# Side-chain changes in a minibinder against shikimate kinase

A protein surface that mixes hydrocarbon with charge poses a chemical problem: a partner must cover the nonpolar groups without stripping water from polar groups it cannot satisfy. The site considered here, on shikimate kinase from Flavobacteriaceae, was of this kind, with aliphatic and methionine side chains lying among carboxylates and exposed backbone.

Target sequence: MKIFLNGYMGSGKSLIGKMLSDSMGYPYVDMDDQIEIMEGTSIHEIFQKKGELYFRKLENDVLKDILASNSDMIISLGGGTPCYGNNFELIKADPENITVYLKASVEQLTQRLFLEKVHRPVISHLDTKEQLEEFIRKHLFERAYYYNQSKIIVDVDHATPTMILEKIKAKLD

Starting binder, 77 residues: LSKEQKERIAKEVEVALRAAEAVKAELKKIAGMLDAAEPYAEDQGDRDRIYKEHAGIVLDVTLLISALERLIRKLRS

The predicted pose of the binder on its target:
Amino acid sequence: MKIFLNGYMGSGKSLIGKMLSDSMGYPYVDMDDQIEIMEGTSIHEIFQKKGELYFRKLENDVLKDILASNSDMIISLGGGTPCYGNNFELIKADPENITVYLKASVEQLTQRLFLEKVHRPVISHLDTKEQLEEFIRKHLFERAYYYNQSKIIVDVDHATPTMILEKIKAKLD
Amino acid sequence: LSKEQKERIAKEVEVALRAAEAVKAELKKIAGMLDAAEPYAEDQGDRDRIYKEHAGIVLDVTLLISALERLIRKLRS
Repeated sequence: MKIFLNGYMGSGKSLIGKMLSDSMGYPYVDMDDQIEIMEGTSIHEIFQKKGELYFRKLENDVLKDILASNSDMIISLGGGTPCYGNNFELIKADPENITVYLKASVEQLTQRLFLEKVHRPVISHLDTKEQLEEFIRKHLFERAYYYNQSKIIVDVDHATPTMILEKIKAKLD
Repeated sequence: LSKEQKERIAKEVEVALRAAEAVKAELKKIAGMLDAAEPYAEDQGDRDRIYKEHAGIVLDVTLLISALERLIRKLRS
């Protein structure tokens, strides 16, 4: 069984993914990290030097490698991964694959990402919370159509990581 | 196991984790070598098989590192 975590950056995919990994005894894979290993460089550099079309092809290829594995896994998707090409269709084609959307409000994402923005190139140039909130609102609006097609949707606002984990596990049964 | 025994074991698992991280670093280097070899791609089927073998190894090492990290957390919980 493979469990795919969807959500916007700052929704807690990495933390929840590692907790779910520990609870179920499945290894954890971050898809962006896997892409960087396969290309031998950072995602930021891939976009700068080779462009978005190249990155989306690489993303699709890495996703196919994960899907071809017989191993059980917890996979954290990149925020754009389900939104491009046939990626989400490939994931959903196998009923053994479970998609989970960690749904956070624009308000919660803004607060969390404003504290972390220096480490995230997509948003590092946005100087005020108001600029960041507007960017997140528009960007999430475009992506939420795909995230909301997930088999499991968990509201993460005002919930502890432990509560989120238990909500996911209850819906896996 | 006592708390002291668990910590001694965790330190040895960290040695294994560092070795797995070194393997990961070599796999990133091999990715660059496979890319540089592209000008001599006479046989697309051969290139595709080598890429798939390398991708499978990269994924297996990723899974190993995750498992070693989880074992360390369990020993120190």

All structures and effects on binding described here were computed, and none was measured.

At the start, the binder's first helix lay against target I37, M38 and G40, while its second ran from target M38 past V29 and P27 to D22. Each step altered the template, meaning the best design up to that point. Residues belong to the binder unless marked as the target's.

## Step 1: V58M

With V58M introduced, the predicted affinity for the target fell. V58, in the second helix, had rested against target I37 and M38. The variant could not be placed reliably, so its contacts were unknown, but the longer methionine may have fitted poorly where a compact valine had sat. V58 was retained.

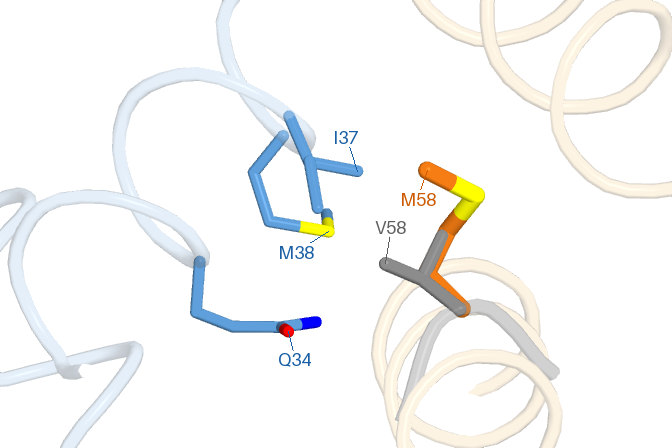
V58M is shown with the old side chain in gray, the new one in orange, and target Q34, I37 and M38 in blue. These views use one predicted model apiece and draw its polar contacts as dashes; only those that persist from model to model count as bonds in the text.

## Step 2: L63R and S66G

Following L63R and S66G, the complex was predicted to be far less stable. In the second helix, L63 had covered target P27 and M73, while S66 had met target P27 and Y28 and hydrogen-bonded to the latter's backbone. No dependable binding mode emerged. Arginine brought charge to a nonpolar contact and glycine removed a hydroxyl, so either could have been responsible. Neither was kept.

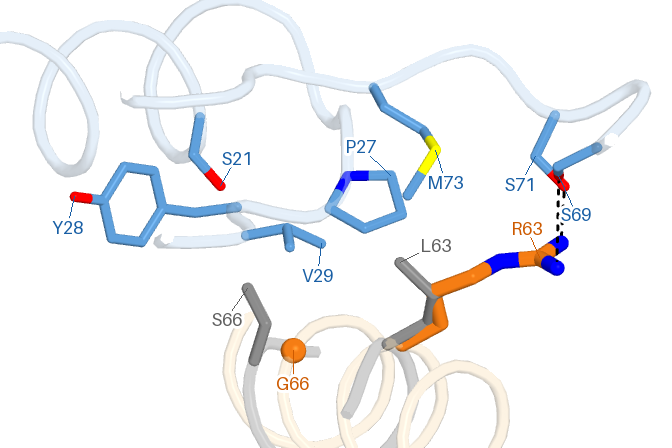
L63R and S66G are shown near target P27, Y28, V29 and M73.

## Step 3: R70A

The R70A variant was predicted to bind the target less well. R70, late in the second helix, had lain against target D22 and G25, whereas alanine only grazed D22. A methyl group was probably too short to engage this polar edge of the site, and the template kept its arginine.

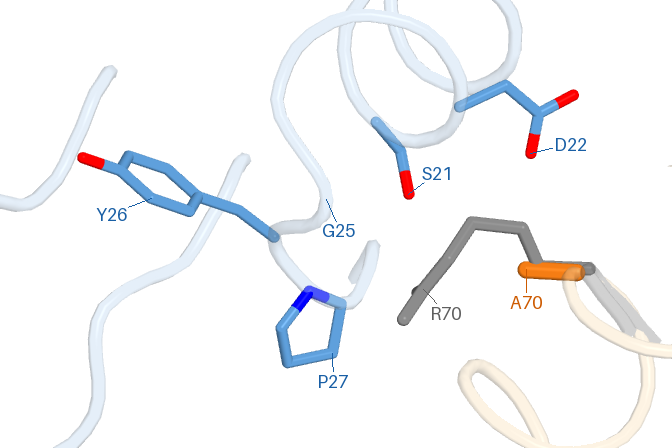
R70A is shown beside target D22, G25 and Y26.

## Step 4: K28H and L59G

With K28H and L59G introduced, the computed affinity fell sharply. K28, in the first helix, had contacted target I37 and G40, and L59, in the second, had reached target I66 and M73. The variant's position on the target was uncertain. Glycine removed a hydrophobic side chain and tends to weaken helices, but its effect could not be separated from that of histidine. Both changes were dropped.

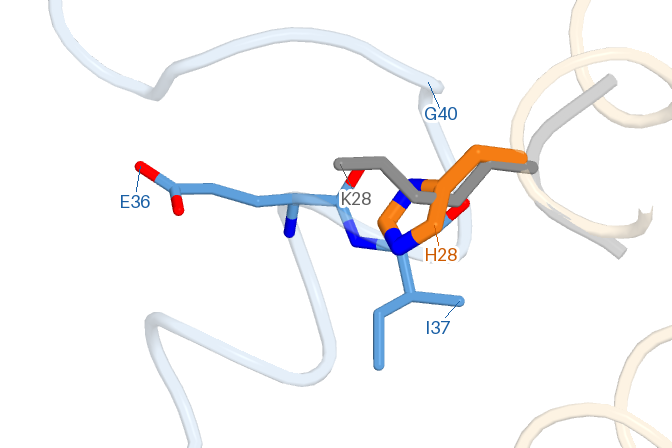
K28H is shown near target E36, I37 and G40, with the variant laid onto the template's pose.

## Step 5: S66V

Following S66V, the modelled complex was far less stable. Valine had no hydroxyl with which to repeat serine's hydrogen bond to the backbone of target Y28, and its branched side chain may also have crowded target P27. Both explanations remained inferences, since the variant gave no trustworthy bound structure. S66 stayed.

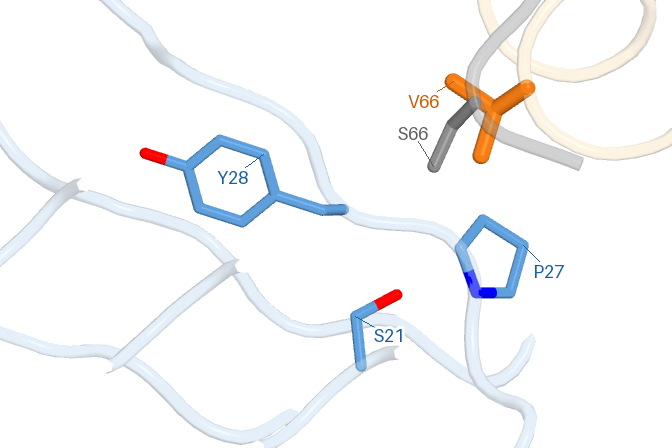
S66V is shown with target S21, P27 and Y28.

## Step 6: L59T

The L59T variant was expected to bind far more weakly. Leucine had spanned target I66 and M73, and no convincing arrangement was found for threonine. Being shorter, more polar and less suited to a helix, it was probably a poor substitute against these nonpolar groups. The result suggested that losing L59 could also have sufficed to explain step 4. The template was unchanged.

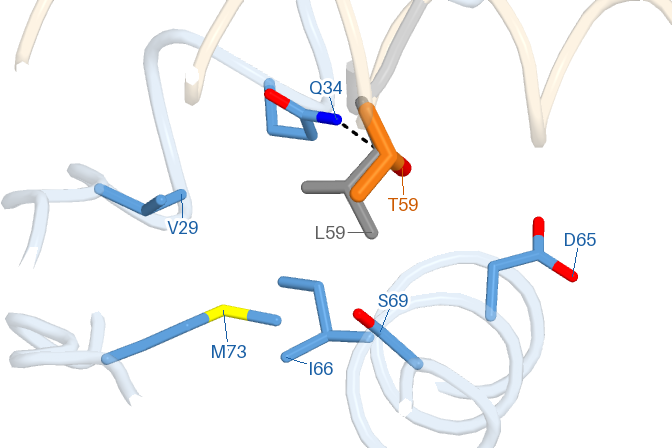
L59T is shown among target V29, Q34, I66 and M73.

## Step 7: D35V

With D35V introduced, the predicted affinity rose. D35, in the first helix, had only brushed target K50, whereas valine settled against target E39. A neutral side chain plausibly offered contact without placing one carboxylate beside another. Although H54 lost its contact with target M38, the variant became the template.

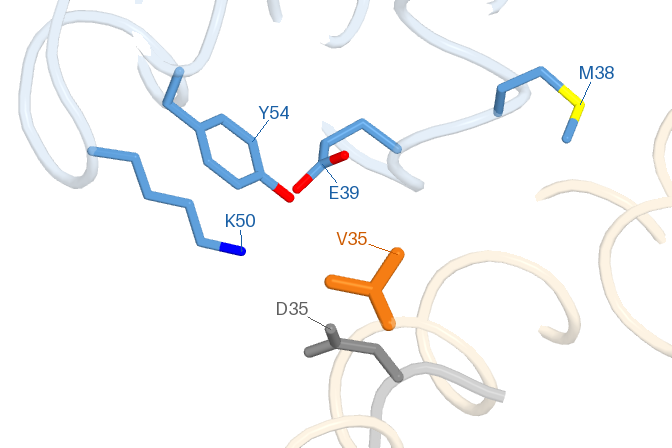
D35V is shown near target M38, E39, K50 and Y54.

## Step 8: T62N and L63E

Following T62N and L63E, the computed stability of the complex dropped steeply. T62, in the second helix, had touched target V29 and hydrogen-bonded to target Q34, while L63 had covered target P27 and M73. The variant had no well-defined placement. Both replacements made this stretch more polar, which probably suited its hydrophobic partners poorly, though their shares of the loss were unknown. Neither was carried forward.

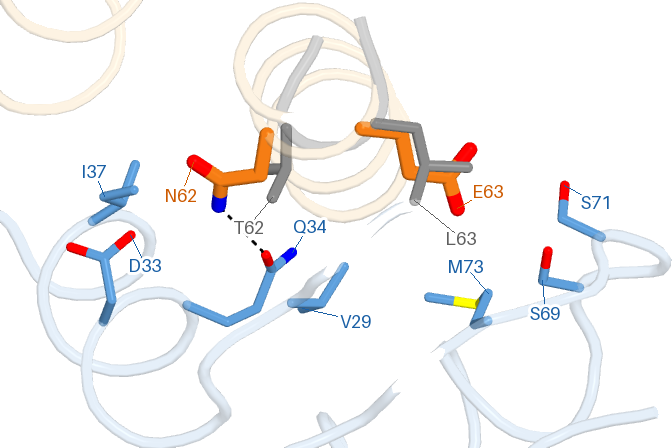
T62N and L63E are shown with target V29, Q34, I37 and M73.

## Step 9: K28N and V35D

The variant carrying K28N and V35D was predicted to bind far less well. Lysine had lain along target I37 and G40, but asparagine scarcely reached I37. The restored aspartate put a negative charge close to target E39, supporting the interpretation of step 7. Elsewhere, A31 left target M38 and L59 left target M73, although T62 gained packing against target Q34. Because aspartate was already known to rank below valine, it probably explained part of the decline. The template kept K28 and V35.

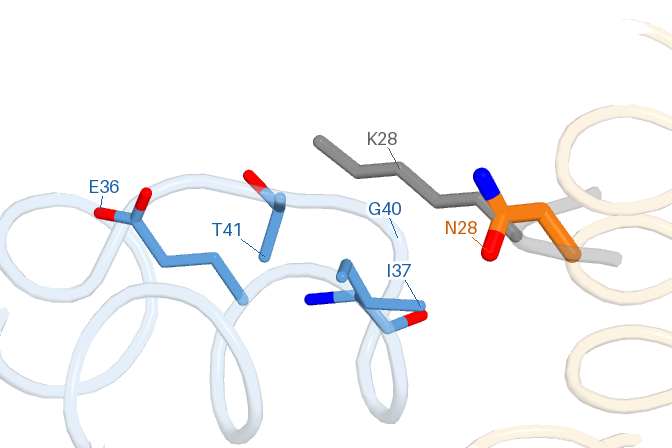
K28N is shown beside target E36, I37, G40 and T41.

## Step 10: G32P

With G32P introduced, the modelled affinity fell. G32, in the first helix, had made glancing contact with target E39 and G40. Proline pressed against target G40, while A31 gained target E39 and H54 regained target M38. However, K28 parted from target I37 and V35 from target E39. Proline lacks the amide hydrogen that helical bonding requires, so it may have distorted the helix and displaced these neighbors. G32 was retained.

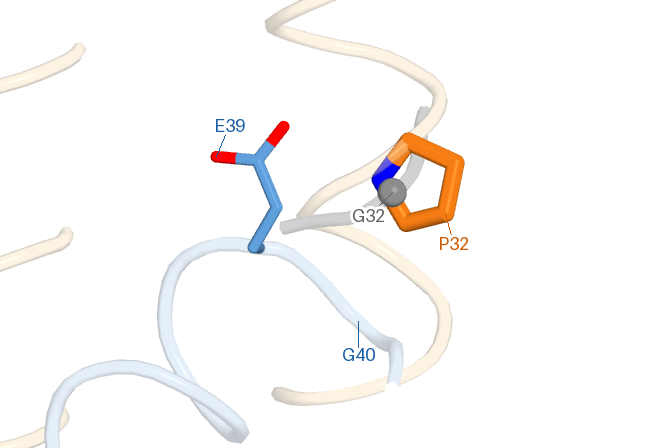
G32P is shown next to target E39 and G40.

## Step 11: A31G and L63M

Following A31G and L63M, the complex was predicted to be more stable. A31, in the first helix, had rested on target M38, whereas glycine lightly skimmed target residues I37 through G40. Methionine preserved leucine's contacts with target P27 and M73 and extended to target S71. H54, L59 and T62 also gained packing against target M38, V29 and Q34, respectively.

Glycine may have allowed a closer approach, and flexible methionine may have followed the surface better. Neither was tested alone, and both entered the template.

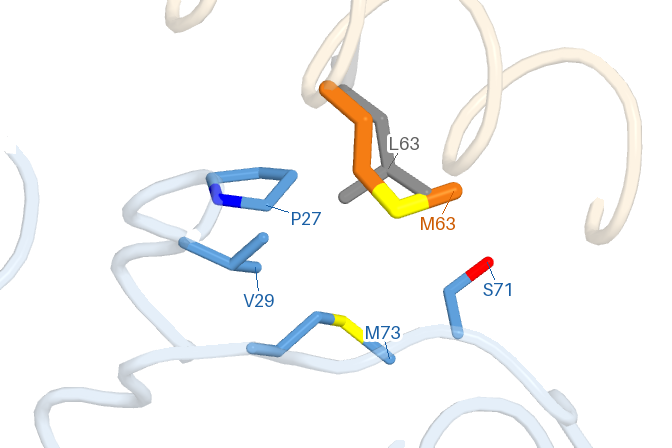
L63M is shown among target P27, V29, S71 and M73.

## Step 12: G31N

The G31N variant was computed to bind far more weakly. Asparagine made firmer contact with target M38 than glycine had, but packing was lost between K28 and target T41, H54 and target M38, and T62 and target Q34. A larger, polar residue may have acted as a wedge where glycine and alanine had both fitted, gaining a local contact at the expense of the wider interface. G31 stayed.

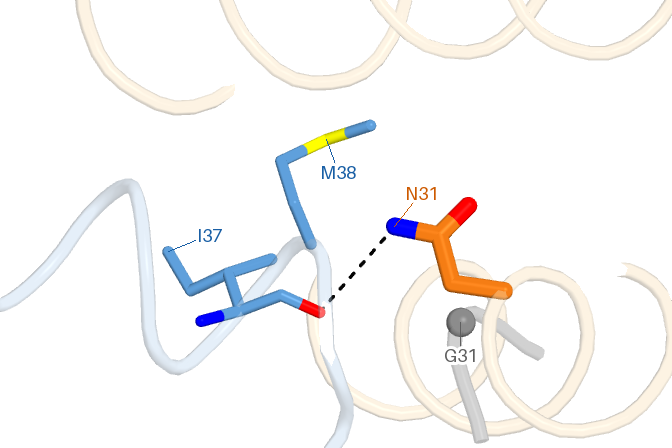
G31N is shown against target I37 and M38.

## Step 13: R70Q

With R70Q introduced, the predicted affinity held about steady. In this template, arginine had contacted target D22 and G25 and hydrogen-bonded to the backbone of target G25 and Y26. Glutamine kept the D22 contact and the Y26 bond and added a hydrogen bond to target S21. Set beside R70A, this suggested that reach and hydrogen bonding mattered more than charge.

Elsewhere, Y51, K52 and A55 gained polar interactions with target E39, D65 and Q34, respectively, while H54 and V58 left target M38 and L59 left target M73. With no clear advantage in the exchange, the template retained R70.

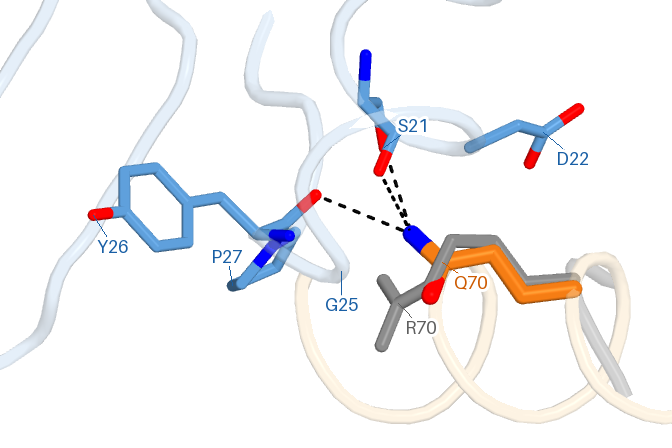
R70Q is shown with target S21, D22, G25 and Y26.

## Step 14: V35Y and R70F

Following V35Y and R70F, the modelled complex was much less stable. Tyrosine kept valine's contact with target E39, reached target T41 and K50, and formed a backbone hydrogen bond with the latter. Phenylalanine still lay against target D22 and G25 but could not make arginine's hydrogen bonds. R73 gained packing against target D22, while K28, Y51 and L59 lost target T41, M38 and M73, respectively.

Unsatisfied backbone groups near the phenyl ring, or displacement by the bulky tyrosine, could each have caused the decline. Both changes were discarded.

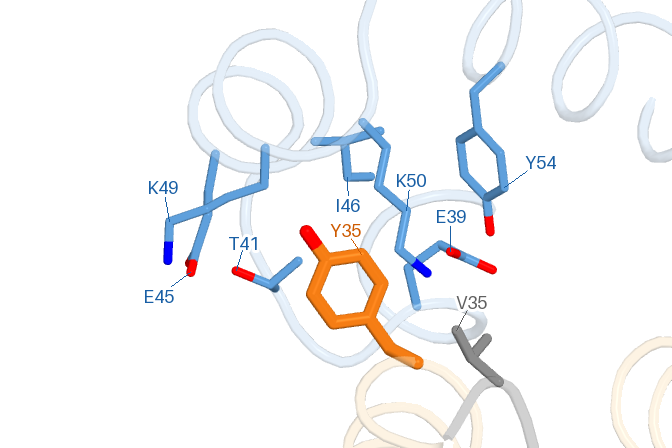
V35Y is shown near target E39, T41, K50 and Y54.

## Step 15: T62L

The T62L variant was predicted to bind the target better. Threonine had contacted target V29 and Q34 and hydrogen-bonded to the latter. Leucine gave up that bond but spread across target V29, D33, Q34 and I37. Target Q34 acquired a backbone hydrogen bond with A55 and a contact with V58, and Y51 hydrogen-bonded to target E39. Meanwhile, H54 and V58 left target M38, and L59 left target M73.

Broader nonpolar coverage probably outweighed the lost bond, particularly as the target's glutamine had found another partner. The variant became the template.

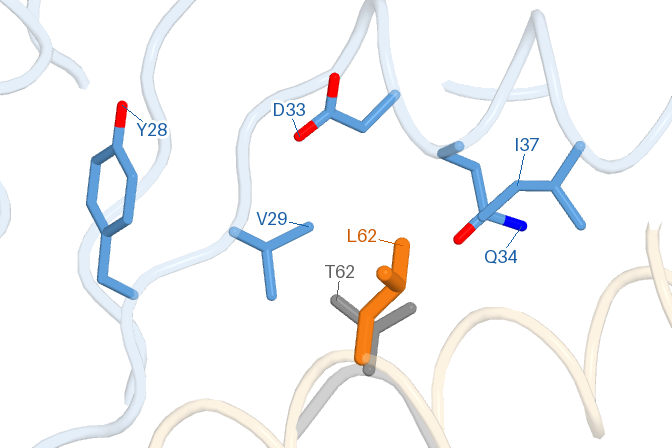
T62L is shown among target V29, D33, Q34 and I37.

## Step 16: A67N

With A67N introduced, the computed affinity was essentially unchanged. A67, in the second helix, had made no consistent contact with the target, and asparagine only just reached target P27. L59 gained a contact with target Q34. Position 67 probably lay too far toward the rim for this change to matter, and alanine was kept.

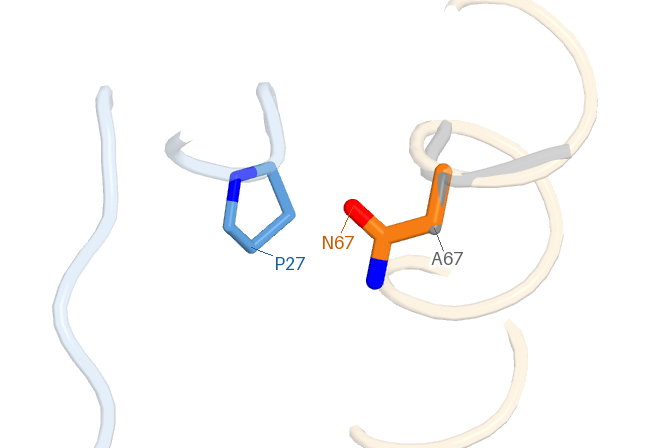
A67N is shown beside target P27.

## The design carrying A31G, D35V, T62L and L63M

The best design overall was the template from step 15. Its predicted binding was far better than that of the starting design, and its interface was modelled with confidence.

Final sequence: LSKEQKERIAKEVEVALRAAEAVKAELKKIGGMLVAAEPYAEDQGDRDRIYKEHAGIVLDVLMLISALERLIRKLRS

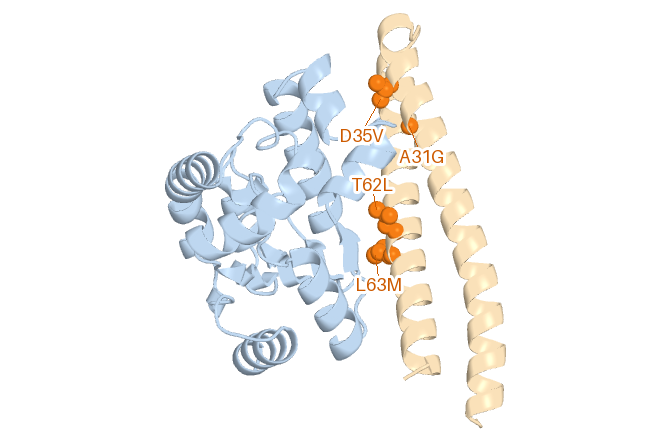
The whole final complex is shown with the target in pale blue, the binder in pale orange, and the side chains that differ from the start as orange spheres.

## What the predictions favored

The predictions favored a nonpolar center on the second helix: compact V58 against target Q34 and I37, L59 against target V29, L62 across target V29, D33, Q34 and I37, and M63 over target P27, S71 and M73. Polar groups flanked this center. On one side, the small hydroxyl-bearing S66 and a long hydrogen-bonding residue at position 70, either arginine or glutamine, engaged target backbone, and R73 paired with target D22. On the other, Y51 and K52 met target E39 and D65, although these two, like R73, were never varied.

On the first helix, the favored arrangement laid K28 along target I37, G40 and T41, and set a modest, neutral valine at position 35 against target E39. Position 31 was best kept very small, although glycine's advantage was seen only together with L63M.

Single changes argued against methionine at 58, threonine at 59, valine at 66, alanine at 70, asparagine at 31, proline at 32 and aspartate at 35. Paired changes argued, less directly, against charge at 63, asparagine at 62, replacement of K28, and aromatic rings at 35 and 70. Overall, the predictions favored well-fitted hydrocarbon at the center, hydrogen-bonding partners for exposed backbone, and no like charge beside the target's carboxylates.